# Reading an antibody interface with a tyrosine recombinase

The target was a tyrosine-type recombinase/integrase from Enterobacterales, possibly a single domain of it: MSDSENTFEMIAREWYTMKSVRWSSGYASDIMEAFRNDIFPYVGKRPIAEIKPLELLNVMRKMEKRGALEKMRKVRKRCSAVFRYAIATGRAEINPRGRLNQLAYHAQSTTLSFP

The starting binder was an antibody Fv: VH: QVQLVQSGAEVKKPGASVKVSCKASGYTFRSSSINWVRQATGQGLEWMGWIIPRTGATGYAQKFQGRVTMTRNTSISTAYMELSSLRSEDTAVYYCARMSFKSYPYALDYWGQGTTVTVSS VL: QSVLTQPPSVSAAPGQKVTISCSGSSSNIGKMPVSWYQQLPGTAPKLLIYDNNKRPSGIPDRFSGSKSGTSATLGITGLQTGDEADYYCGTQDYSEGFTTVFGGGTKLTVL

Predicted starting complex, target first:
């Protein structure tokens, strides 16, 4: 089972390269800075299908406790977009019996809100 | 071993188009992007754009918008760059290069041998 | 016109040390990792340094890189005549989308 093309960081960087064409310079820089500082150290090398919802919720709670609520909301949105991209490209799966990919499901939960 | 092998030299007249191929081997073609870079004689490297083979998505340098088209055929691990409305200023060596998203993030870690395109009347 | 600024040429004797500078901005070197490429005469560029200061497998440790603020530096010690080449810095730039940018190149002459 190869993990070389399915880690969170690899998929996030591929997604970022594709999406950043449409972004302003400030927005693009903010997104990569957030990934590099707040997400990749914790889950970047993990196979994306193995990342548990609690692991990312704990990362996001650390940001929330520091009073970085707006940063946390942006990070949640971007992580959710990375998981949707992974699903759309066949590197993660939707459970059709009512459960989305773990992060995509939790990104829609009542505990966190989209900006 | 990662290898990028490009199509042979081309001689074109002004106003024509050229399509250069880049066949990849030794890695999973869809796991990285292919970038195109050209170099006129005695000049520096000029980035033209990238393609993500997995999706076909592209990003072009503004100088080439409207004249360049980058495509790929994943079944034969081949990327293509087509430049239209050629001018004498387009005479250059055209390189494809791999950009890794994992091992060497955003570095161009393997380069093709180059394809000389000469535009002359 | 190159986005990143490099000196056009540098030279030194065999066995000596040279450095090659690369000056950029907050929209490129300030935020993105720098790579260096060696282009021997008549050949394609070759990755020499990635992620500011790391060497790919097979690159000897007499090649080194560093980055400070919006500038990067390639260092070459123990110069050999086989090091005569053009050297390019490269990175990504945010100012007009997400693009790849290069320095104008530096010709190294080993005298």
């Amino acid at each position: 089972m190869s993990d070389s093309e399915n880690t969170f960081e690899m998929i996030a960087r591929e997604w970022y390269t594709m999406k950043s064409v449409r972004w302003s310079s400030g927005y693009a820089s903010d997104i990569m800075e957030a990934f590099r500082n707040d997400i990749f150290p914790y889950v970047g090398k993990r196979p994306i299908a193995e990342i548990k919802p609690l692991e990312l919720l704990n990362v996001m709670r650390k940001m929330e406790k520091r009073g970085a609520l707006e940063k946390m909301r942006k990070v949640r949105k971007r992580c959710s977009a990375v998981f949707r991209y992974a699903i759309a490209t066949g590197r993660a799966e939707i459970n059709p019996r009512g459960r989305l990919n773990q992060l995509a499901y939790h990104a829609q939960s009542t505990t966190l809100s989209f900006p | 071993q990662v290898q990028l092998v490009q199509s042979g030299a081309e001689v074109k007249k002004p106003g024509a188009s050229v399509k250069v191929s880049c066949k990849a081997s030794g890695y999973t073609f869809r796991s990285s992007s292919i970038n195109w870079v050209r170099q006129a004689t005695g000049q520096g490297l000029e980035w033209m754009g990238w393609i993500i083979p997995r999706t076909g998505a592209t990003g072009y340098a503004q100088k080439f918008q409207g004249r360049v088209t980058m495509t790929r055929n994943t079944s034969i691990s081949t990327a293509y760059m087509e430049l239209s409305s050629l001018r004498s200023e387009d005479t250059a060596v055209y390189y494809c290069a791999r950009m890794s998203f994992k091992s060497y993030p955003y570095a161009l870690d393997y380069w093709g041998q180059g394809t000389t395109v000469t535009v002359s009347s | 016109q190159s986005v990143l600024t490099q000196p056009p040429s540098v030279s030194a004797a065999p066995g000596q040390k040279v450095t090659i500078s690369c000056s950029g901005s907050s929209s490129n070197i300030g935020k993105m990792p720098v790579s260096w490429y060696q282009q021997l005469p008549g050949t394609a560029p070759k990755l020499l340094i990635y992620d500011n200061n790391k060497r790919p497998s097979g690159i000897p440790d007499r090649f080194s890189g560093s980055k400070s603020g919006t500038s990067a530096t390639l260092g070459i010690t123990g110069l050999q005549t086989g090091d005569e080449a053009d050297y390019y810095c490269g990175t990504q730039d945010y100012s007009e989308g997400f693009t790849t940018v290069f320095g104008g190149g530096t010709k190294l002459t080993v005298l």

Binder residues carry the label VH or VL, and unlabelled residues belong to the target. Numbering runs sequentially along each chain and follows no antibody convention.

The site was largely helical. The VH loops CDR-H2 and CDR-H3 covered Met10, Arg13, Glu14, Thr17, Met18 and Val21, while CDR-L3 of VL lay against Tyr16, Ser20, Ala28 and Ser29. All structures and binding effects here were computed, not measured, and may be mistaken. Each design was built on and compared with the current lead, initially the starting Fv.

## The aromatic residues of CDR-L3 and CDR-H3

The first design, VL Y94W in CDR-L3, was predicted to impair binding. VL Tyr94 had rested against Tyr16, Ser25, Ala28 and Ser29. The larger indole may not have fitted there, but the mutant complex could not be modelled reliably enough to tell. The tyrosine stayed.

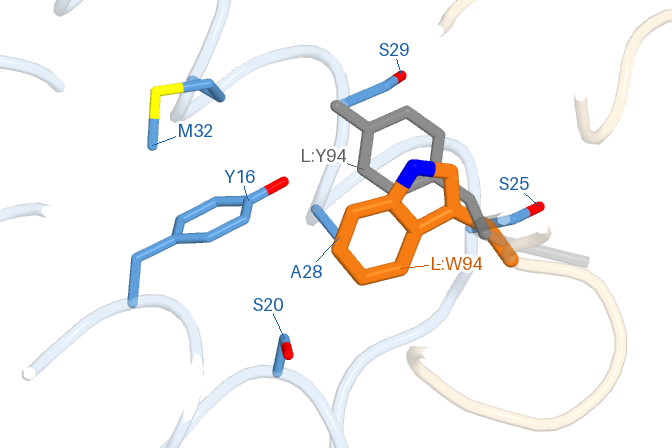
VL Y94W is shown near Tyr16, Ser25, Ala28 and Ser29, with the old side chain gray, the new one orange and target residues blue. Only one of the repeated predictions is pictured each time, with dashes for its possible hydrogen bonds; only those that persist from model to model count as bonds in the text.

With VH Y106F in CDR-H3, predicted binding was far stronger. The tyrosine had leaned on Arg13 and hydrogen-bonded to its backbone and to Thr17. Phenylalanine, lacking the hydroxyl, settled against Tyr16 and Met32 instead, which suggested that nonpolar burial was worth more here than those hydrogen bonds. Elsewhere, some VH packing was lost, while the gains included a salt bridge from VL Lys31 to Asp30. This design became the current lead.

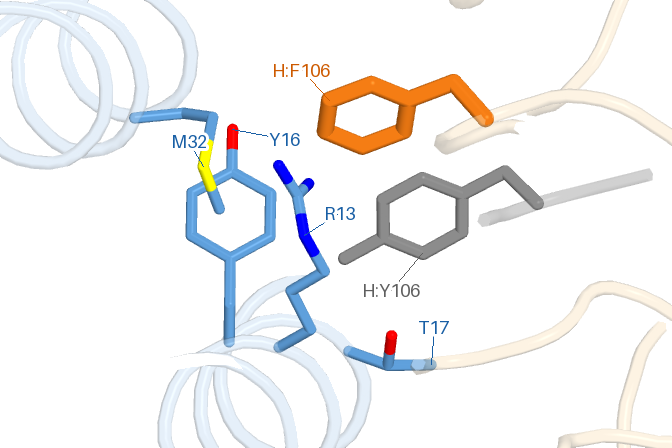
VH Y106F is shown with Arg13, Tyr16, Thr17 and Met32.

Pairing VH A57I in CDR-H2 with the reversal VH F106Y made predicted affinity much lower. VH Ala57 had only grazed Met18, and neither new side chain could be placed reliably. Giving up the phenylalanine's fit against Tyr16 and Met32 was a plausible cause, although the isoleucine's share remained unknown. Neither mutation was kept.

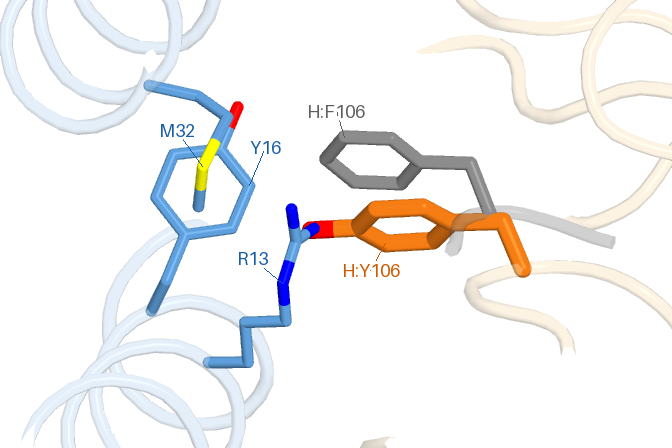
VH F106Y is shown with Arg13, Tyr16 and Met32.

## The edge near Glu14 and Tyr85

VH R30T in CDR-H1 and VH T55V in CDR-H2 were together expected to help. VH position 30 only brushed Glu14 before and after. VH Thr55 had sat loosely beside Glu14, Tyr85 and Thr89, whereas valine, with a methyl in place of the hydroxyl, nestled against Tyr85. A nonpolar group suits an aromatic neighbour, but the mutations were not tested separately. Both entered the current lead.

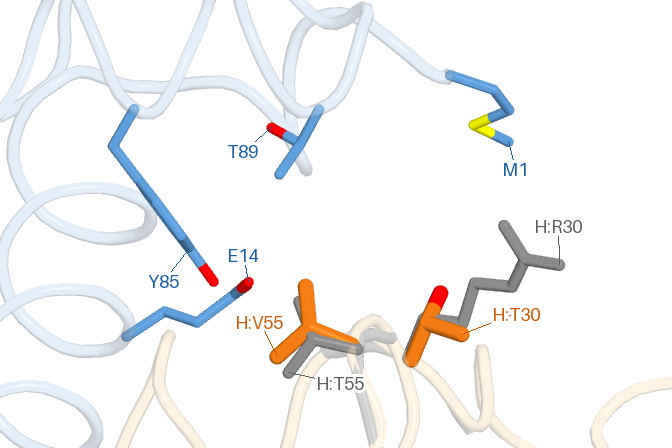
VH T55V and VH R30T are shown with Glu14, Tyr85 and Thr89.

## Around Tyr16 and Ser20, and the CDR1 loops

Combining VH F106E with VL F98V in CDR-L3 left predicted binding about the same. The glutamate traded packing against Tyr16 and Met32 for salt bridges to Arg13 and Arg36, while VL Asp51 lost its own bridge to Arg36. VL Phe98 had touched Tyr16, Ser20 and Ala28; valine kept only Ser20, adding a hydrogen bond between their backbones. The current lead stood.

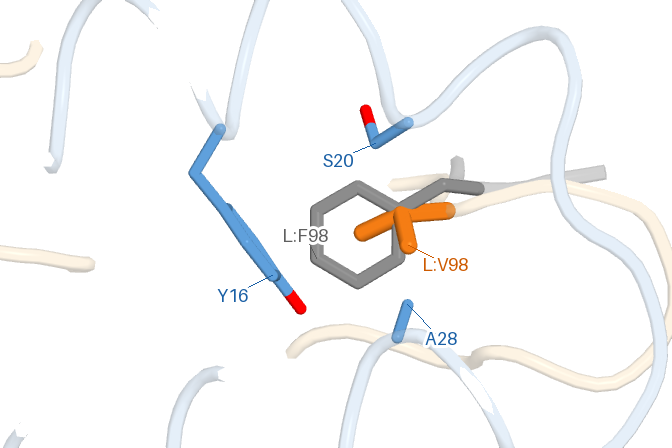
VL F98V, one of the paired mutations, is shown with Tyr16, Ser20 and Ala28.

VL F98V alone made little difference to predicted affinity and was not adopted. Valine again touched only Ser20, so the ring's wider reach seemed dispensable. Comparison with the previous design also implied that glutamate could roughly match phenylalanine at VH position 106.

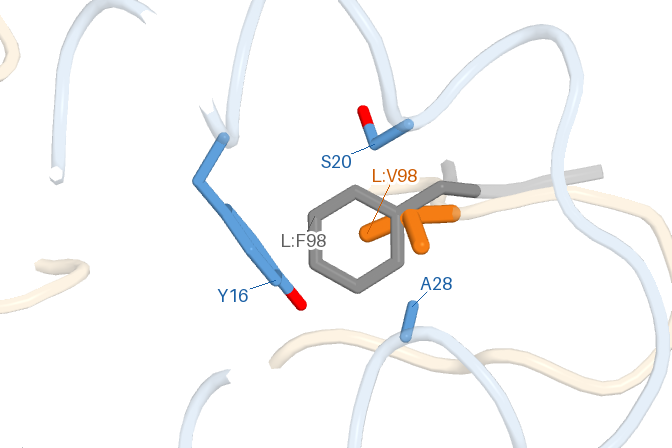
VL F98V is shown with Tyr16, Ser20 and Ala28.

The next design joined VL F98V to VH T28N and VH S31T in CDR-H1 and VL M32G in CDR-L1, and the modelled interface improved. VH Asn28 preserved the threonine's hydrogen bond and packing with Glu5. VH Thr31, a methyl larger than the serine that had skimmed Met10, lay against both Glu5 and Met10. VL Gly32 gave up the methionine's contact with Ser29, and VL Val98 made the backbone hydrogen bond to Ser20. Since the valine alone had been neutral, the gain probably involved the other mutations, though none was isolated. All four passed into the current lead.

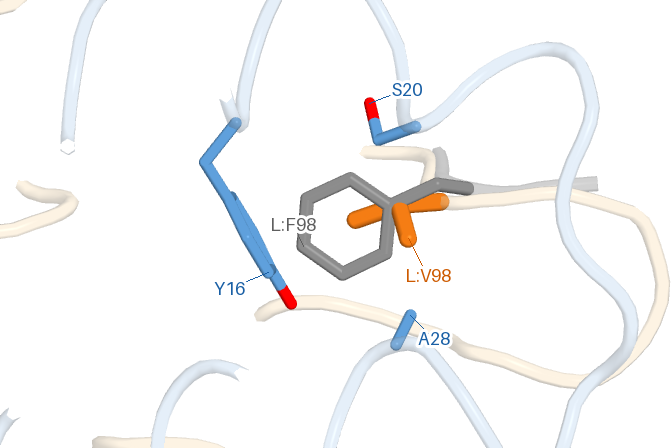
VL F98V, one of this design's four mutations, is shown with Tyr16, Ser20 and Ala28.

## The VH contacts from Met10 to Met18

VH A57F was expected neither to help nor to hurt. The ring reached Met18 and Pro115, where alanine had scarcely met Met18. The added contact brought no evident benefit, and alanine was retained.

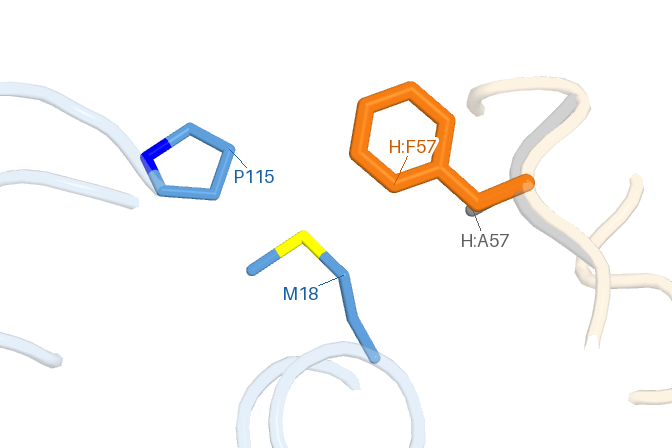
VH A57F is shown with Met18 and Pro115.

A design carrying VH N28T, VH S32A, VH F106E and VL G30A had about the same predicted affinity as the current lead. VH Thr28 still hydrogen-bonded to Glu5, and neither alanine site engaged the target before or after. VH Glu106 again bridged to Arg13 and Arg36 as VL Asp51 lost Arg36, so the new charge pairs may simply have offset what was given up. Nothing was carried forward.

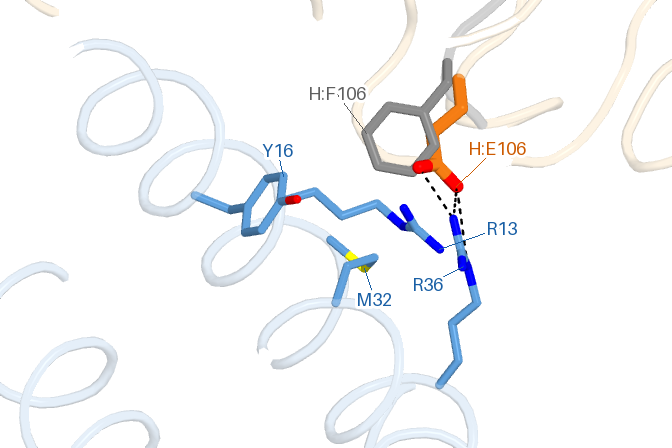
VH F106E is shown with Arg13, Tyr16, Met32 and Arg36.

VH F101E in CDR-H3 was predicted to impair binding severely. The phenylalanine had spread across Met10, Arg13 and Glu14, whereas glutamate hardly reached Met10 or Arg13 and formed no salt bridge. Even charged residues have nonpolar stems that a ring can cover. Losing that cover, and placing a negative charge near Glu14, probably explained the drop. The phenylalanine stayed.

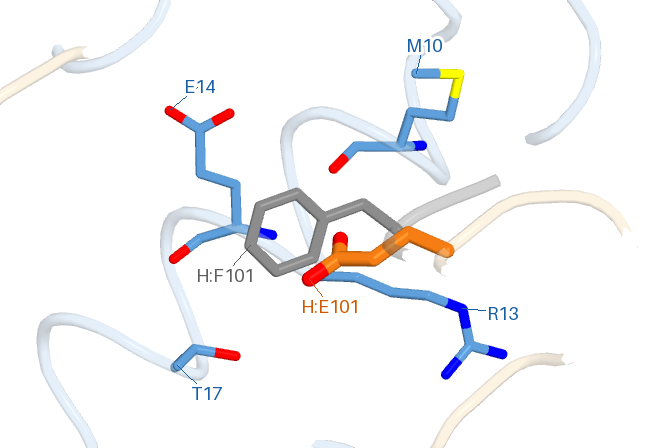
VH F101E is shown with Met10, Arg13, Glu14 and Thr17.

Further along that loop, VH P105E left predicted binding essentially unchanged. Proline had rested on Arg13. Glutamate formed salt bridges with Arg13 and Arg36 but also approached Glu9, and this repulsion, with the cost of shedding water, may have cancelled the attraction. The proline was kept.

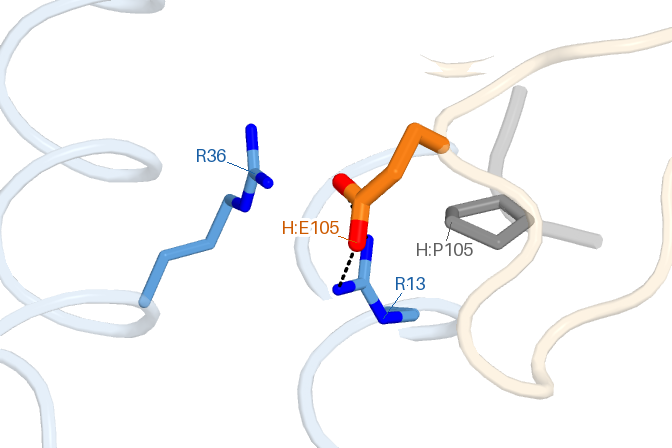
VH P105E is shown with Arg13 and Arg36.

## The flanks at Ser29, Arg36, Glu5 and Arg91

With VH I52L, VH P105M, VL D51E and VL Y94L, the modelled interface deteriorated. VH Leu52 kept the isoleucine's contacts with Glu14, Thr17 and Met18, and VH Met105 extended beyond Arg13 to Met32 and Arg36. In CDR-L2, however, VL Glu51 lost the aspartate's salt bridge to Arg36 despite having the same charge. VL Leu94 held Ser29 but exchanged Ala28 for packing and a backbone hydrogen bond with Ser25. Either VL mutation might have contributed, but the effects could not be separated, and the design was set aside.

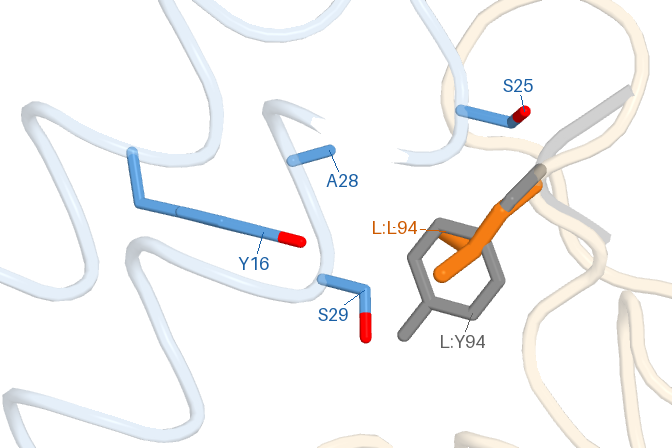
VL Y94L is shown with Tyr16, Ser25, Ala28 and Ser29.

VH N28T, VL P33S, VL Q92F and VL V98A together gave weaker predicted binding. VH Thr28 maintained the Glu5 contacts, VL Ser33 gained a hydrogen bond to Arg36, and VL position 92 remained off the target. VL Ala98 lost the valine's backbone hydrogen bond and most of its contact with Ser20. Alanine may have been too small, or the other VL mutations may have disturbed their loops. None was kept.

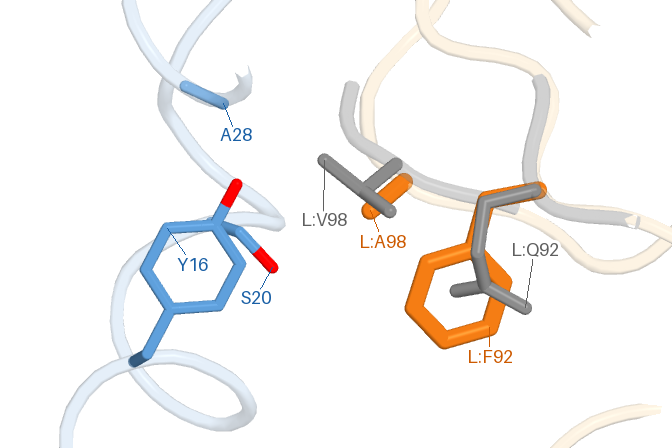
VL V98A and VL Q92F are shown with Tyr16, Ser20 and Ala28.

For VH N28T, VH T31S, VH S103D and VL P33I, predicted affinity scarcely moved. The CDR-H1 reversals let go of Glu5 and loosened the contact with Met10. VH Asp103 and VL Ile33, at previously unengaged positions, only just reached Arg13 and Arg36, respectively. The Glu5 contacts therefore seemed inessential, unless the other mutations had compensated. The current lead remained.

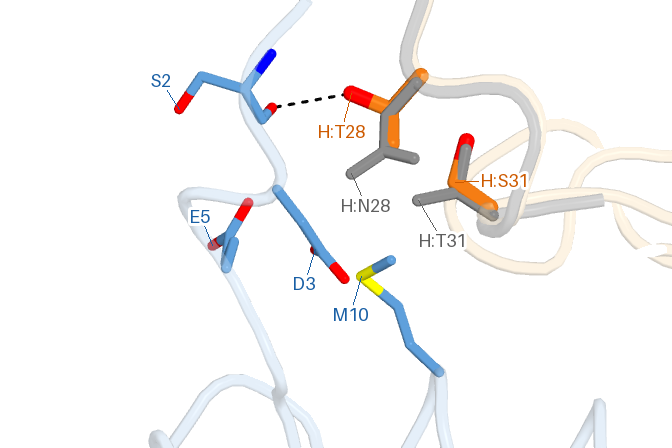
VH N28T and VH T31S are shown with Ser2, Asp3, Glu5 and Met10.

The combination of VH R54I, VH Y104H, VH F106E and VL V98A was expected to hurt. In CDR-H2, VH Ile54 still touched Arg91 and removed the arginine's like-charge pairing with it, but forfeited the salt bridge to Glu14. VH position 104 stayed clear of the target. VH Glu106 again left Tyr16 and Met32 for Arg13 and Arg36, VL Asp51 lost its bridge, and VL Ala98 lost the hydrogen bond to Ser20. The losses at Glu14 and Ser20 were plausible causes, though neither was isolated. The design was not adopted.

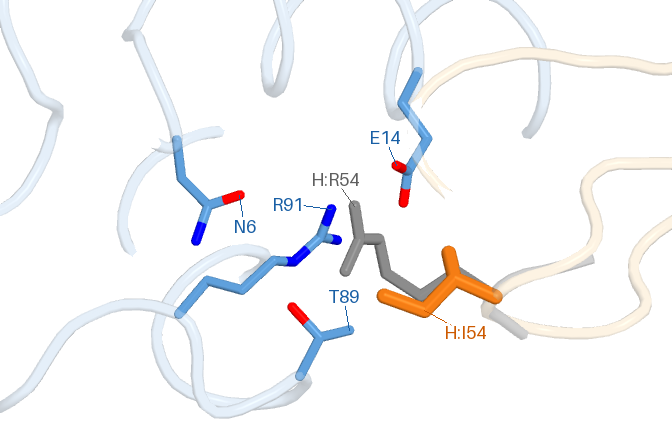
VH R54I is shown with Asn6, Glu14, Thr89 and Arg91.

## The whole interface

The best design overall carried VH T28N, R30T, S31T, T55V and Y106F with VL M32G and F98V. Its interface was modelled with confidence, and its predicted binding was far stronger than that of the start.

Its sequence was: VH: QVQLVQSGAEVKKPGASVKVSCKASGYNFTTSSINWVRQATGQGLEWMGWIIPRVGATGYAQKFQGRVTMTRNTSISTAYMELSSLRSEDTAVYYCARMSFKSYPFALDYWGQGTTVTVSS VL: QSVLTQPPSVSAAPGQKVTISCSGSSSNIGKGPVSWYQQLPGTAPKLLIYDNNKRPSGIPDRFSGSKSGTSATLGITGLQTGDEADYYCGTQDYSEGVTTVFGGGTKLTVL

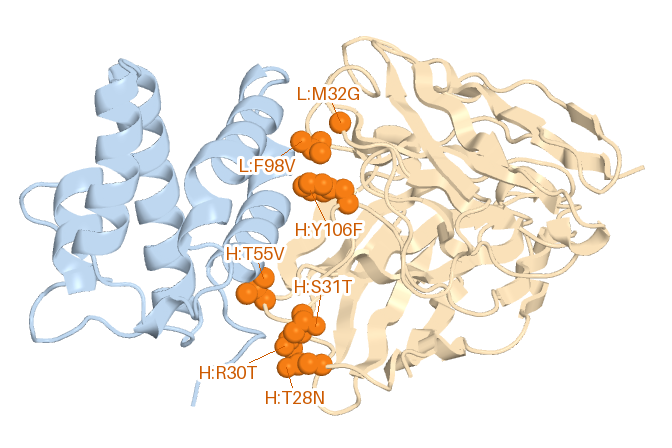
The final complex is shown with the target pale blue, the binder pale orange and side chains that differ from the start as orange spheres.

The predictions favored an interface carried by nonpolar rings in CDR-H3: VH Phe101 over Met10, Arg13 and Glu14, and VH Phe106 against Tyr16 and Met32. Glutamate was a tolerable substitute at VH position 106 but offered no gain. Around these, the best model retained hydrophobic VH Trp50 and VH Ile52 by Thr17, positive VH Arg54 at Glu14, negative VL Asp51 at Arg36, and VL Tyr94 on Ala28 and Ser29, although most of these were never varied alone. Either valine or phenylalanine served at VL position 98, beside Ser20.

The predictions argued against glutamate at VH position 101, tyrosine at VH position 106, tryptophan at VL position 94 and, less certainly, alanine at VL position 98. Extra salt bridges to Arg13 and Arg36 did not by themselves raise predicted affinity.